Student: The target is a VRR-NUC domain-containing protein from a viral metagenome, with this sequence: MIVKLKISEADWQQTVIELAKLSGWSVAHFRSVRVQRKDGSVYYQTPVQADGSGFVDLILAKEGHSVVFAELKVGRNKPSPEQKAWLELLASCPNSQVFLWYPEDFEDVKWILLGGQNNETGGINHGR

The starting design is a 71-residue minibinder: MKKKRYELKSNLGDILVVKAEDNKITFILWNPKTKKEKIHTKKAKKFNPGMIVAYLAVYGTGDWELIKKEE

The predicted pose of the binder on its target:
């Protein structure tokens, strides 16, 4: 499926969130929030403390499926060093799936969220 | 929410109309050959074009392009 509609990174994030929700996944989005200081200046922070720097954009969960962690990028943007460290650490954990998704990956995203199985090789997942 | 309207057409002849107004988004999927219509409405404070792509991934068939946009 090709949809000729120009989208930004925020649009890409919303596409994945909406698709996940329509497909029966619960989704948490860790986005920056606007904070206004007393002097009227504005900064943005992600409300994830401790080792939260570089944490993934999305956690997706559906009963009976491995948990999905996803970082979303558009164009030529790449994960920061902190984001890459988190993706690698999460990928080392059992029973999780970790993705870096670009809009060009849309067919794979659809496959995973709409009906793809961990065991599409004809049965039980053999490479987990 | 500012009033927005999008119309898309598939290579198979289906039409999607998306209306964003009054804190809701309405998706009207129409096949003019079979005269079948699907209407989905959701509450939303903001419209995002990514919502169209996600909707068509679930309910649409074929390839789609924007034919009209109103803001």
């Amino acid at each position: 499926m090709i949809v000729k509609l120009k989208i930004s990174e925020a649009d890409w994030q919303q596409t994945v969130i909406e698709l996940a929700k329509l497909s029966g996944w619960s989704v948490a989005h860790f986005r920056s929030v606007r904070v206004q200081r007393k002097d009227g200046s504005v900064y943005y922070q992600t409300p994830v403390q401790a080792d939260g720097s570089g944490f993934v954009d999305l956690i997706l969960a559906k009963e009976g499926h491995s948990v999905v962690f996803a970082e979303l990028k558009v164009g030529r943007n790449k994960p920061s060093p902190e984001q890459k460290a988190w993706l690698e650490l999460l990928a080392s954990c059992p029973n999780s799936q970790v993705f870096l998704w670009y809009p060009e990956d849309f067919e794979d995203v659809k496959w995973i969220l709409l009906g793809g199985q961990n065991n599409e090789t004809g049965g039980i997942n053999h490479g987990r | 929410m500012k009033k927005k309207r999008y119309e898309l057409k598939s290579n198979l002849g289906d039409i999607l109309v998306v209306k964003a107004e009054d804190n809701k988004i309405t998706f009207i999927l129409w096949n003019p050959k079979t005269k079948k219509e699907k209407i989905h409405t959701k509450k939303a404070k903001k419209f995002n074009p990514g919502m169209i792509v996600a909707y068509l991934a679930v309910y649409g068939t074929g390839d789609w392009e924007l034919i009209k946009k109103e803001e």

How does it sit on the target?

Tutor: Every structure here is predicted, and every outcome reflects a computed interface score rather than a measurement. The binder's first helix, from P49 to V58, lies against the target's helical residues D11, Q14, T15, E18, L19, L22, F106 and K110. Just before that helix, binder N48 hydrogen-bonds to target D11, and from the fourth strand, binder K42 forms a salt bridge with target E18.

The binder also holds the target's N-terminal tail. Its W64, in the fifth strand, pairs backbone to backbone with target I2 and K4, while its I52, L56, D63, E65 and L66 add contacts along target I2 to L5.

Student: What does G50→T, in the binder's helix, do?

Tutor: Predicted affinity falls. The backbone of G50 hydrogen-bonds to target T15, and with threonine the binder has no reliable placement. Glycine probably allows a close approach that a branched side chain obstructs, though there is no dependable structure to confirm it. The starting design remains the current lead.

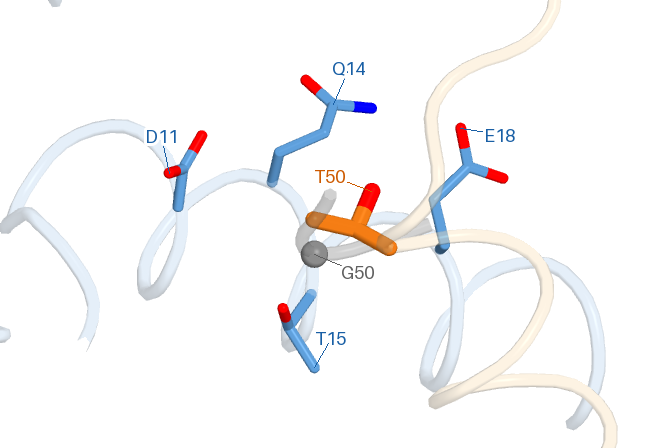
G50→T near target D11, Q14, T15 and E18, with the old side chain in gray, the new one in orange and target residues in blue. These views use one predicted model apiece and draw its polar contacts as dashes; a bond that most other predictions lack is treated as absent in the text.

Student: And Y6→N, in the first strand?

Tutor: It ranks about the same, so the edit is not kept. Neither residue makes a consistent contact with the target. Binder M51, V53 and A54 lose their respective contacts with target Q14, V3 and T15, at no evident cost.

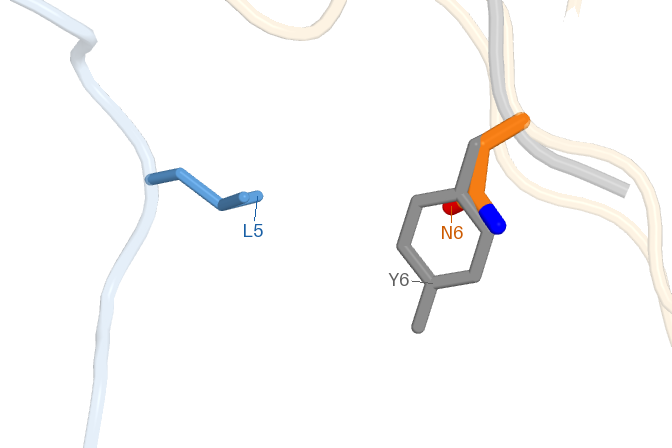
Y6→N, shown with target L5.

Student: How does A57→G, in the helix, fare?

Tutor: Predicted affinity rises sharply, and this design becomes the current lead. Alanine rests against target F106 and K110, whereas glycine only grazes those two and target M1, L19 and L114. Glycine usually destabilizes a helix, and it makes less contact here, so the gain is not obvious from the contacts. Perhaps even a methyl group crowds this spot, and removing it lets the helix settle.

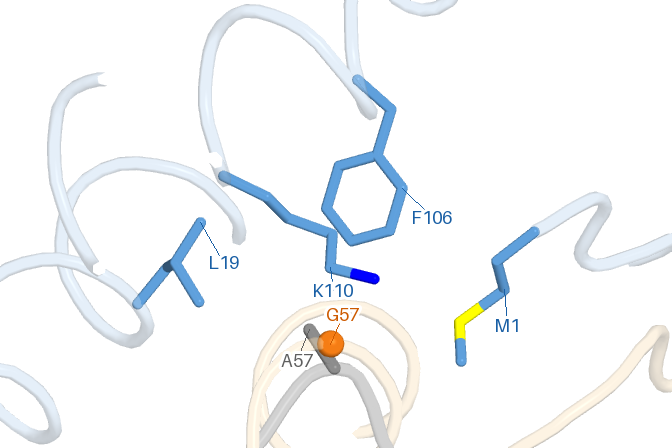
A57→G among target M1, L19, F106 and K110.

Student: What about L8→F, in the first strand?

Tutor: That design is far inferior by the score and is dropped. Leucine only brushes target V3, while phenylalanine packs against target L5. Binder L56 gains a contact with target M1, and the backbone of binder G57 bonds to target K110. However, binder I52 and L66 both lose hold of target L5, suggesting that the ring displaces the side chains that were already cradling it.

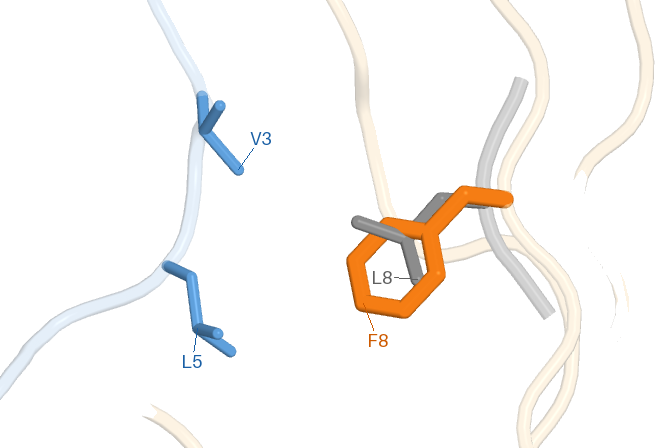
L8→F beside target V3 and L5.

Student: What happens with N48→F, in the loop before the helix?

Tutor: It ranks much lower, and asparagine stays. N48 hydrogen-bonds to target D11 and lies against both D11 and Q14. With phenylalanine, the prediction cannot place the binder with confidence. A likely reason is that the large ring offers no hydrogen-bond donor to the acidic residue it would face.

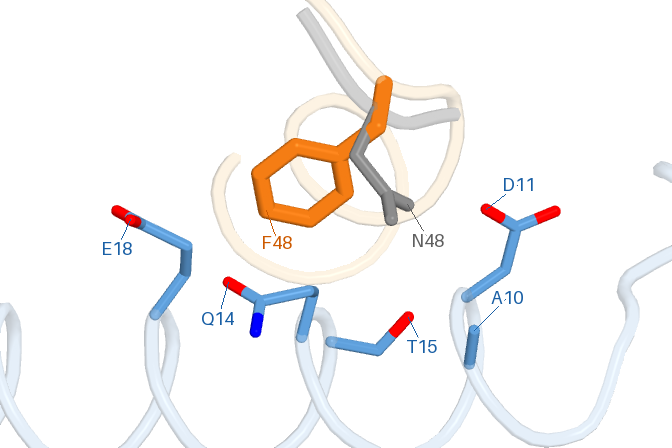
N48→F with target A10, D11, Q14, T15 and E18.

Student: And M51→F, in the helix?

Tutor: This edit is expected to enhance affinity, and it joins G57 in the current lead. Methionine touches target Q14 and E18, while phenylalanine keeps only E18. Binder W64 also gives up a contact it had by then made with target M1. These losses do not explain a gain, but a rigid, flat ring may cover the carbon portion of the glutamate better than a flexible chain does.

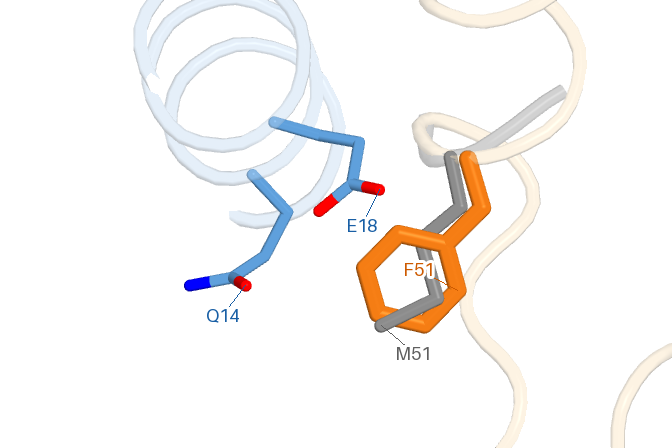
M51→F next to target Q14 and E18.

Student: How about D63→E, in the loop before the fifth strand?

Tutor: The design ranks worse, so it is set aside. Aspartate touches target I2 and hydrogen-bonds to its backbone, but the longer glutamate only skims target M1 and V3. Binder L56 picks up target I2. Further away, binder G50 loses its bond to target T15, A54 loses its packing there, and binder I52 parts from target L5. The cost may come from this wider shift.

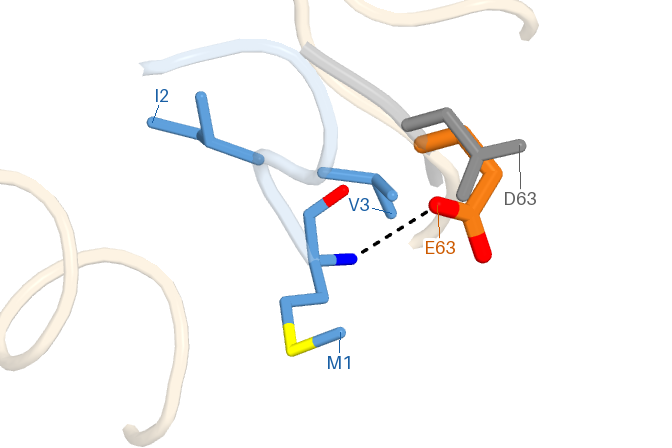
D63→E alongside target M1, I2 and V3.

Student: What does L66→F, in the fifth strand, do?

Tutor: Predicted affinity falls steeply, and leucine is retained. Both side chains pack against target L5, and binder L56 and W64 even gain contacts with target M1. Yet binder I52 loses target L5, and binder G50 and A54 again lose their links to target T15. The bulkier ring seems to keep its own contact at the expense of the helix's seating.

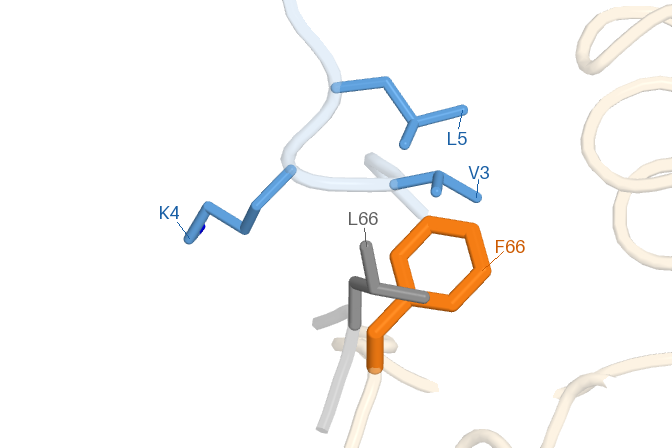
L66→F with target V3, K4 and L5.

Student: And P49→V, at the start of the helix?

Tutor: It ranks higher and enters the current lead, alongside G57 and F51. Proline touches target L5 and D11, and valine keeps just D11. Around it, though, binder L8 now packs against target L5, binder N48 adds a hydrogen bond to the backbone of target A10, and binder F51 reaches target Q14. Releasing proline's backbone constraint plausibly lets these neighbors fit better.

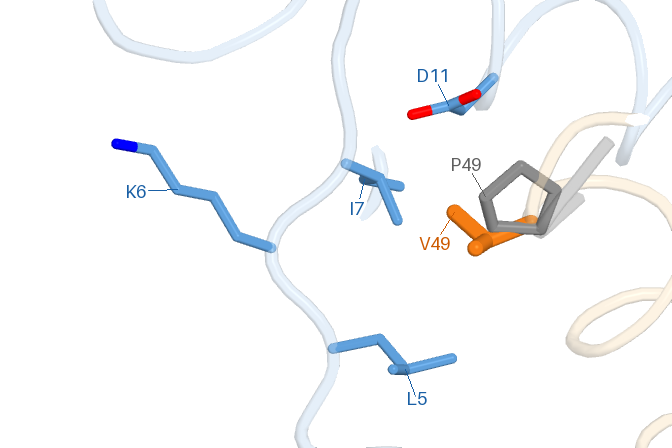
P49→V near target L5, K6, I7 and D11.

Student: How does L56→Q, in the helix, turn out?

Tutor: It is expected to reduce affinity greatly, and it is not carried forward. Leucine packs against target V3, whereas glutamine turns to target M1, touching it and bonding to its backbone. The tail appears to shift: binder L8 trades target L5 for I2, and binder W64 gains a backbone bond with target V3. Binder N48 and G50 lose their bonds to target A10 and T15, respectively. The new polar contacts are probably a poor exchange for a hydrophobic anchor.

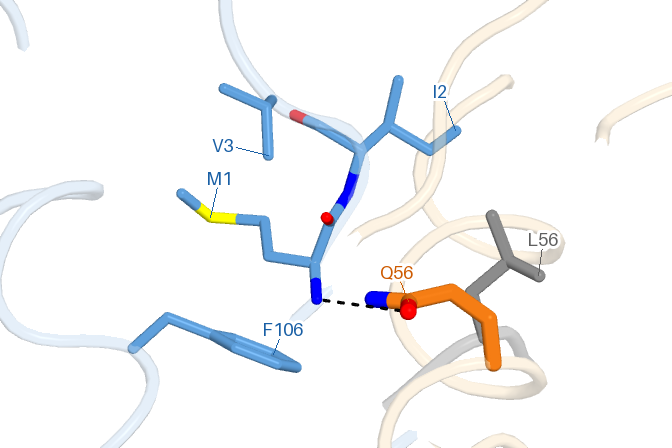
L56→Q with target M1, I2, V3 and F106.

Student: What about V49→L?

Tutor: Predicted affinity is essentially unchanged, so valine stays. Leucine also packs against target D11 and adds a hydrogen bond to it through the binder's backbone. That brings no clear benefit, and the position seems content with either aliphatic residue.

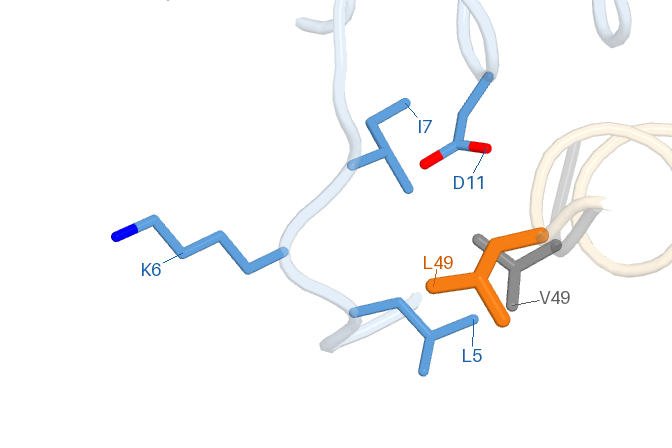
V49→L near target L5, K6, I7 and D11.

Student: And D63→K?

Tutor: The design ranks level with the current lead, which keeps aspartate. Lysine loses the bond and packing with target I2 and finds no steady partner. Binder L8 moves from target L5 to I2, binder V49 gains target L5, and binder K42 adds packing against target E18. Meanwhile, binder I52 and L56 lose target L5 and V3, respectively.

So the aspartate's hydrogen bond looks dispensable, and losing it cannot alone explain the glutamate result. One difference is that lysine leaves the helix's contacts with target T15 intact.

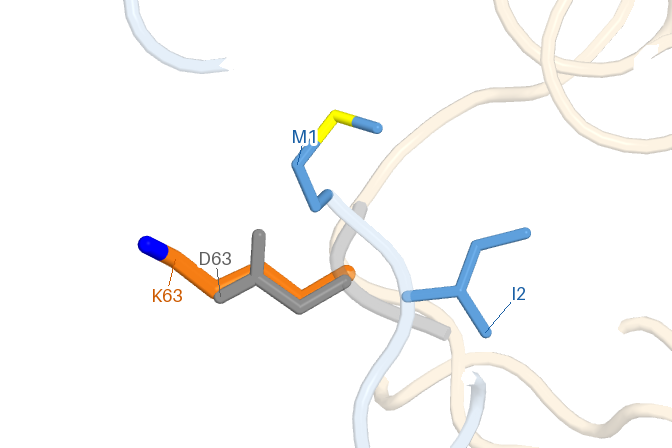
D63→K beside target M1 and I2.

Student: What does K42→R, in the fourth strand, do?

Tutor: It is neither superior nor inferior by the score, and lysine remains. Arginine preserves the salt bridge with target E18 and also touches target L22. Either positive side chain appears to serve.

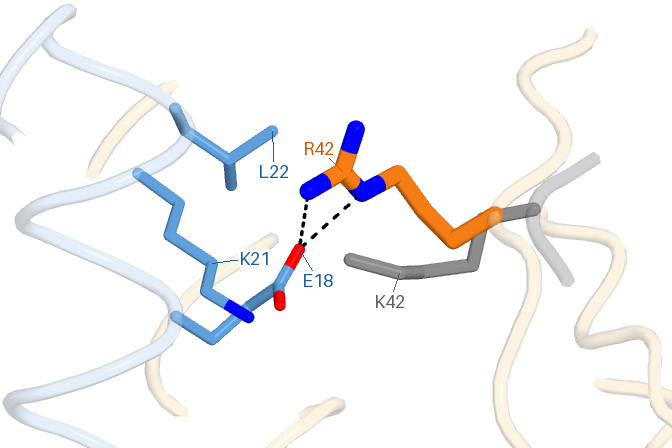
K42→R with target E18, K21 and L22.

Student: How about G62→W, in the loop before the fifth strand?

Tutor: Predicted affinity falls, so the current lead stands. Like glycine, tryptophan makes only glancing contact with target M1 and I2, and binder W64 stops packing against target V3. The large side chain may disturb a loop shape that glycine accommodates easily, while adding nothing useful to the interface.

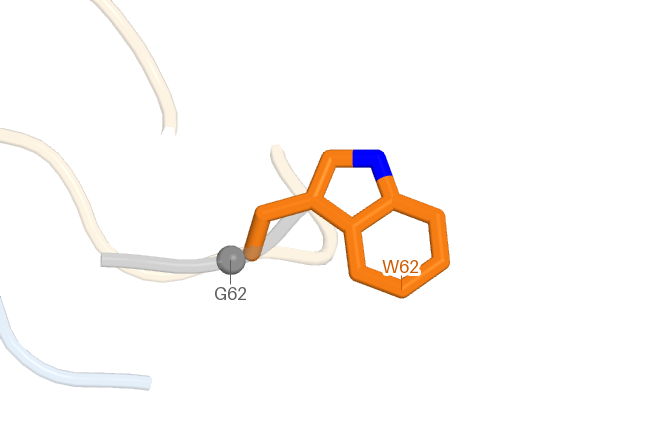
G62→W, with no target residue close enough to be drawn.

Student: And V53→I, in the helix?

Tutor: Its rank hardly moves, and the edit is left out. Isoleucine keeps valine's contacts with target T15 and F106 and extends to target I2 and I7. In exchange, binder L8 and I52 lose target L5, and binder L56 loses target V3. The gains and losses may simply cancel.

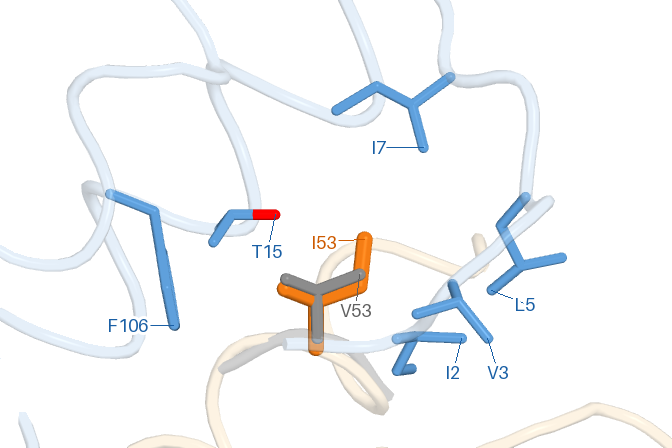
V53→I among target I2, V3, L5, I7, T15 and F106.

Student: What happens with L8→I?

Tutor: That design ranks lower and is not adopted. In the current lead, leucine packs against target L5, but isoleucine makes no lasting target contact. Binder I52 also loses target L5, while binder L56 gains target M1. Since phenylalanine does badly here too, leucine's particular shape seems to matter more than hydrophobicity alone.

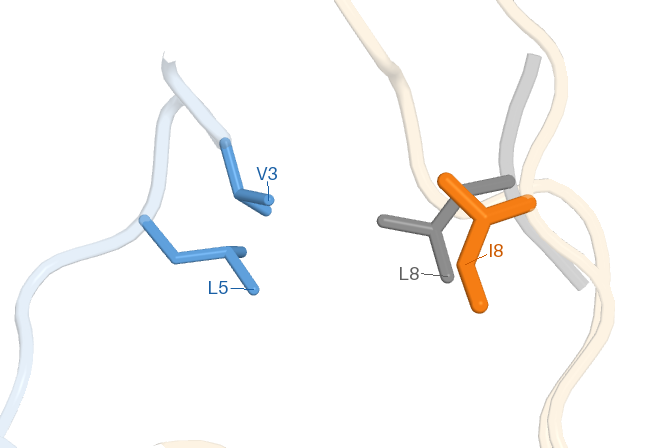
L8→I beside target V3 and L5.

Student: Which design is best overall?

Tutor: The one carrying P49→V/M51→F/A57→G. It ranks far better than the start, and its interface is predicted with confidence. Its sequence is: MKKKRYELKSNLGDILVVKAEDNKITFILWNPKTKKEKIHTKKAKKFNVGFIVAYLGVYGTGDWELIKKEE

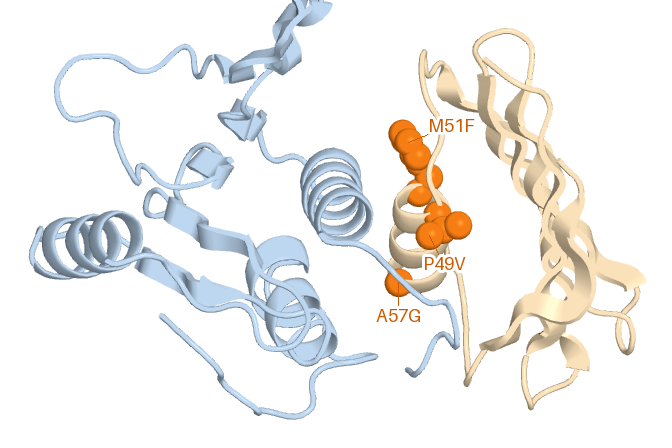
The whole final complex, with the target in pale blue, the binder in pale orange and the side chains that differ from the start as orange spheres.

Student: So what does this target want from a binder?

Tutor: The predictions favor a helix seated closely against the target's helical face. That means glycine at binder positions 50 and 57, with V53, A54 and V58 covering target T15, L19, L22 and F106. They favor asparagine at binder 48 for target A10 and D11, valine or leucine at 49, and phenylalanine at 51 over target Q14 and E18. Lysine or arginine at binder 42 can pair with target E18.

For the target's tail, they favor backbone pairing through binder W64 and aliphatic packing around target V3 and L5, supplied by binder I52 and the leucines at 8, 56 and 66.

They disfavor phenylalanine at binder 8, 48 or 66, isoleucine at 8, threonine at 50, glutamine at 56, tryptophan at 62 and glutamate at 63. Throughout, a new contact is a poor guide to predicted affinity unless the surrounding fit is preserved.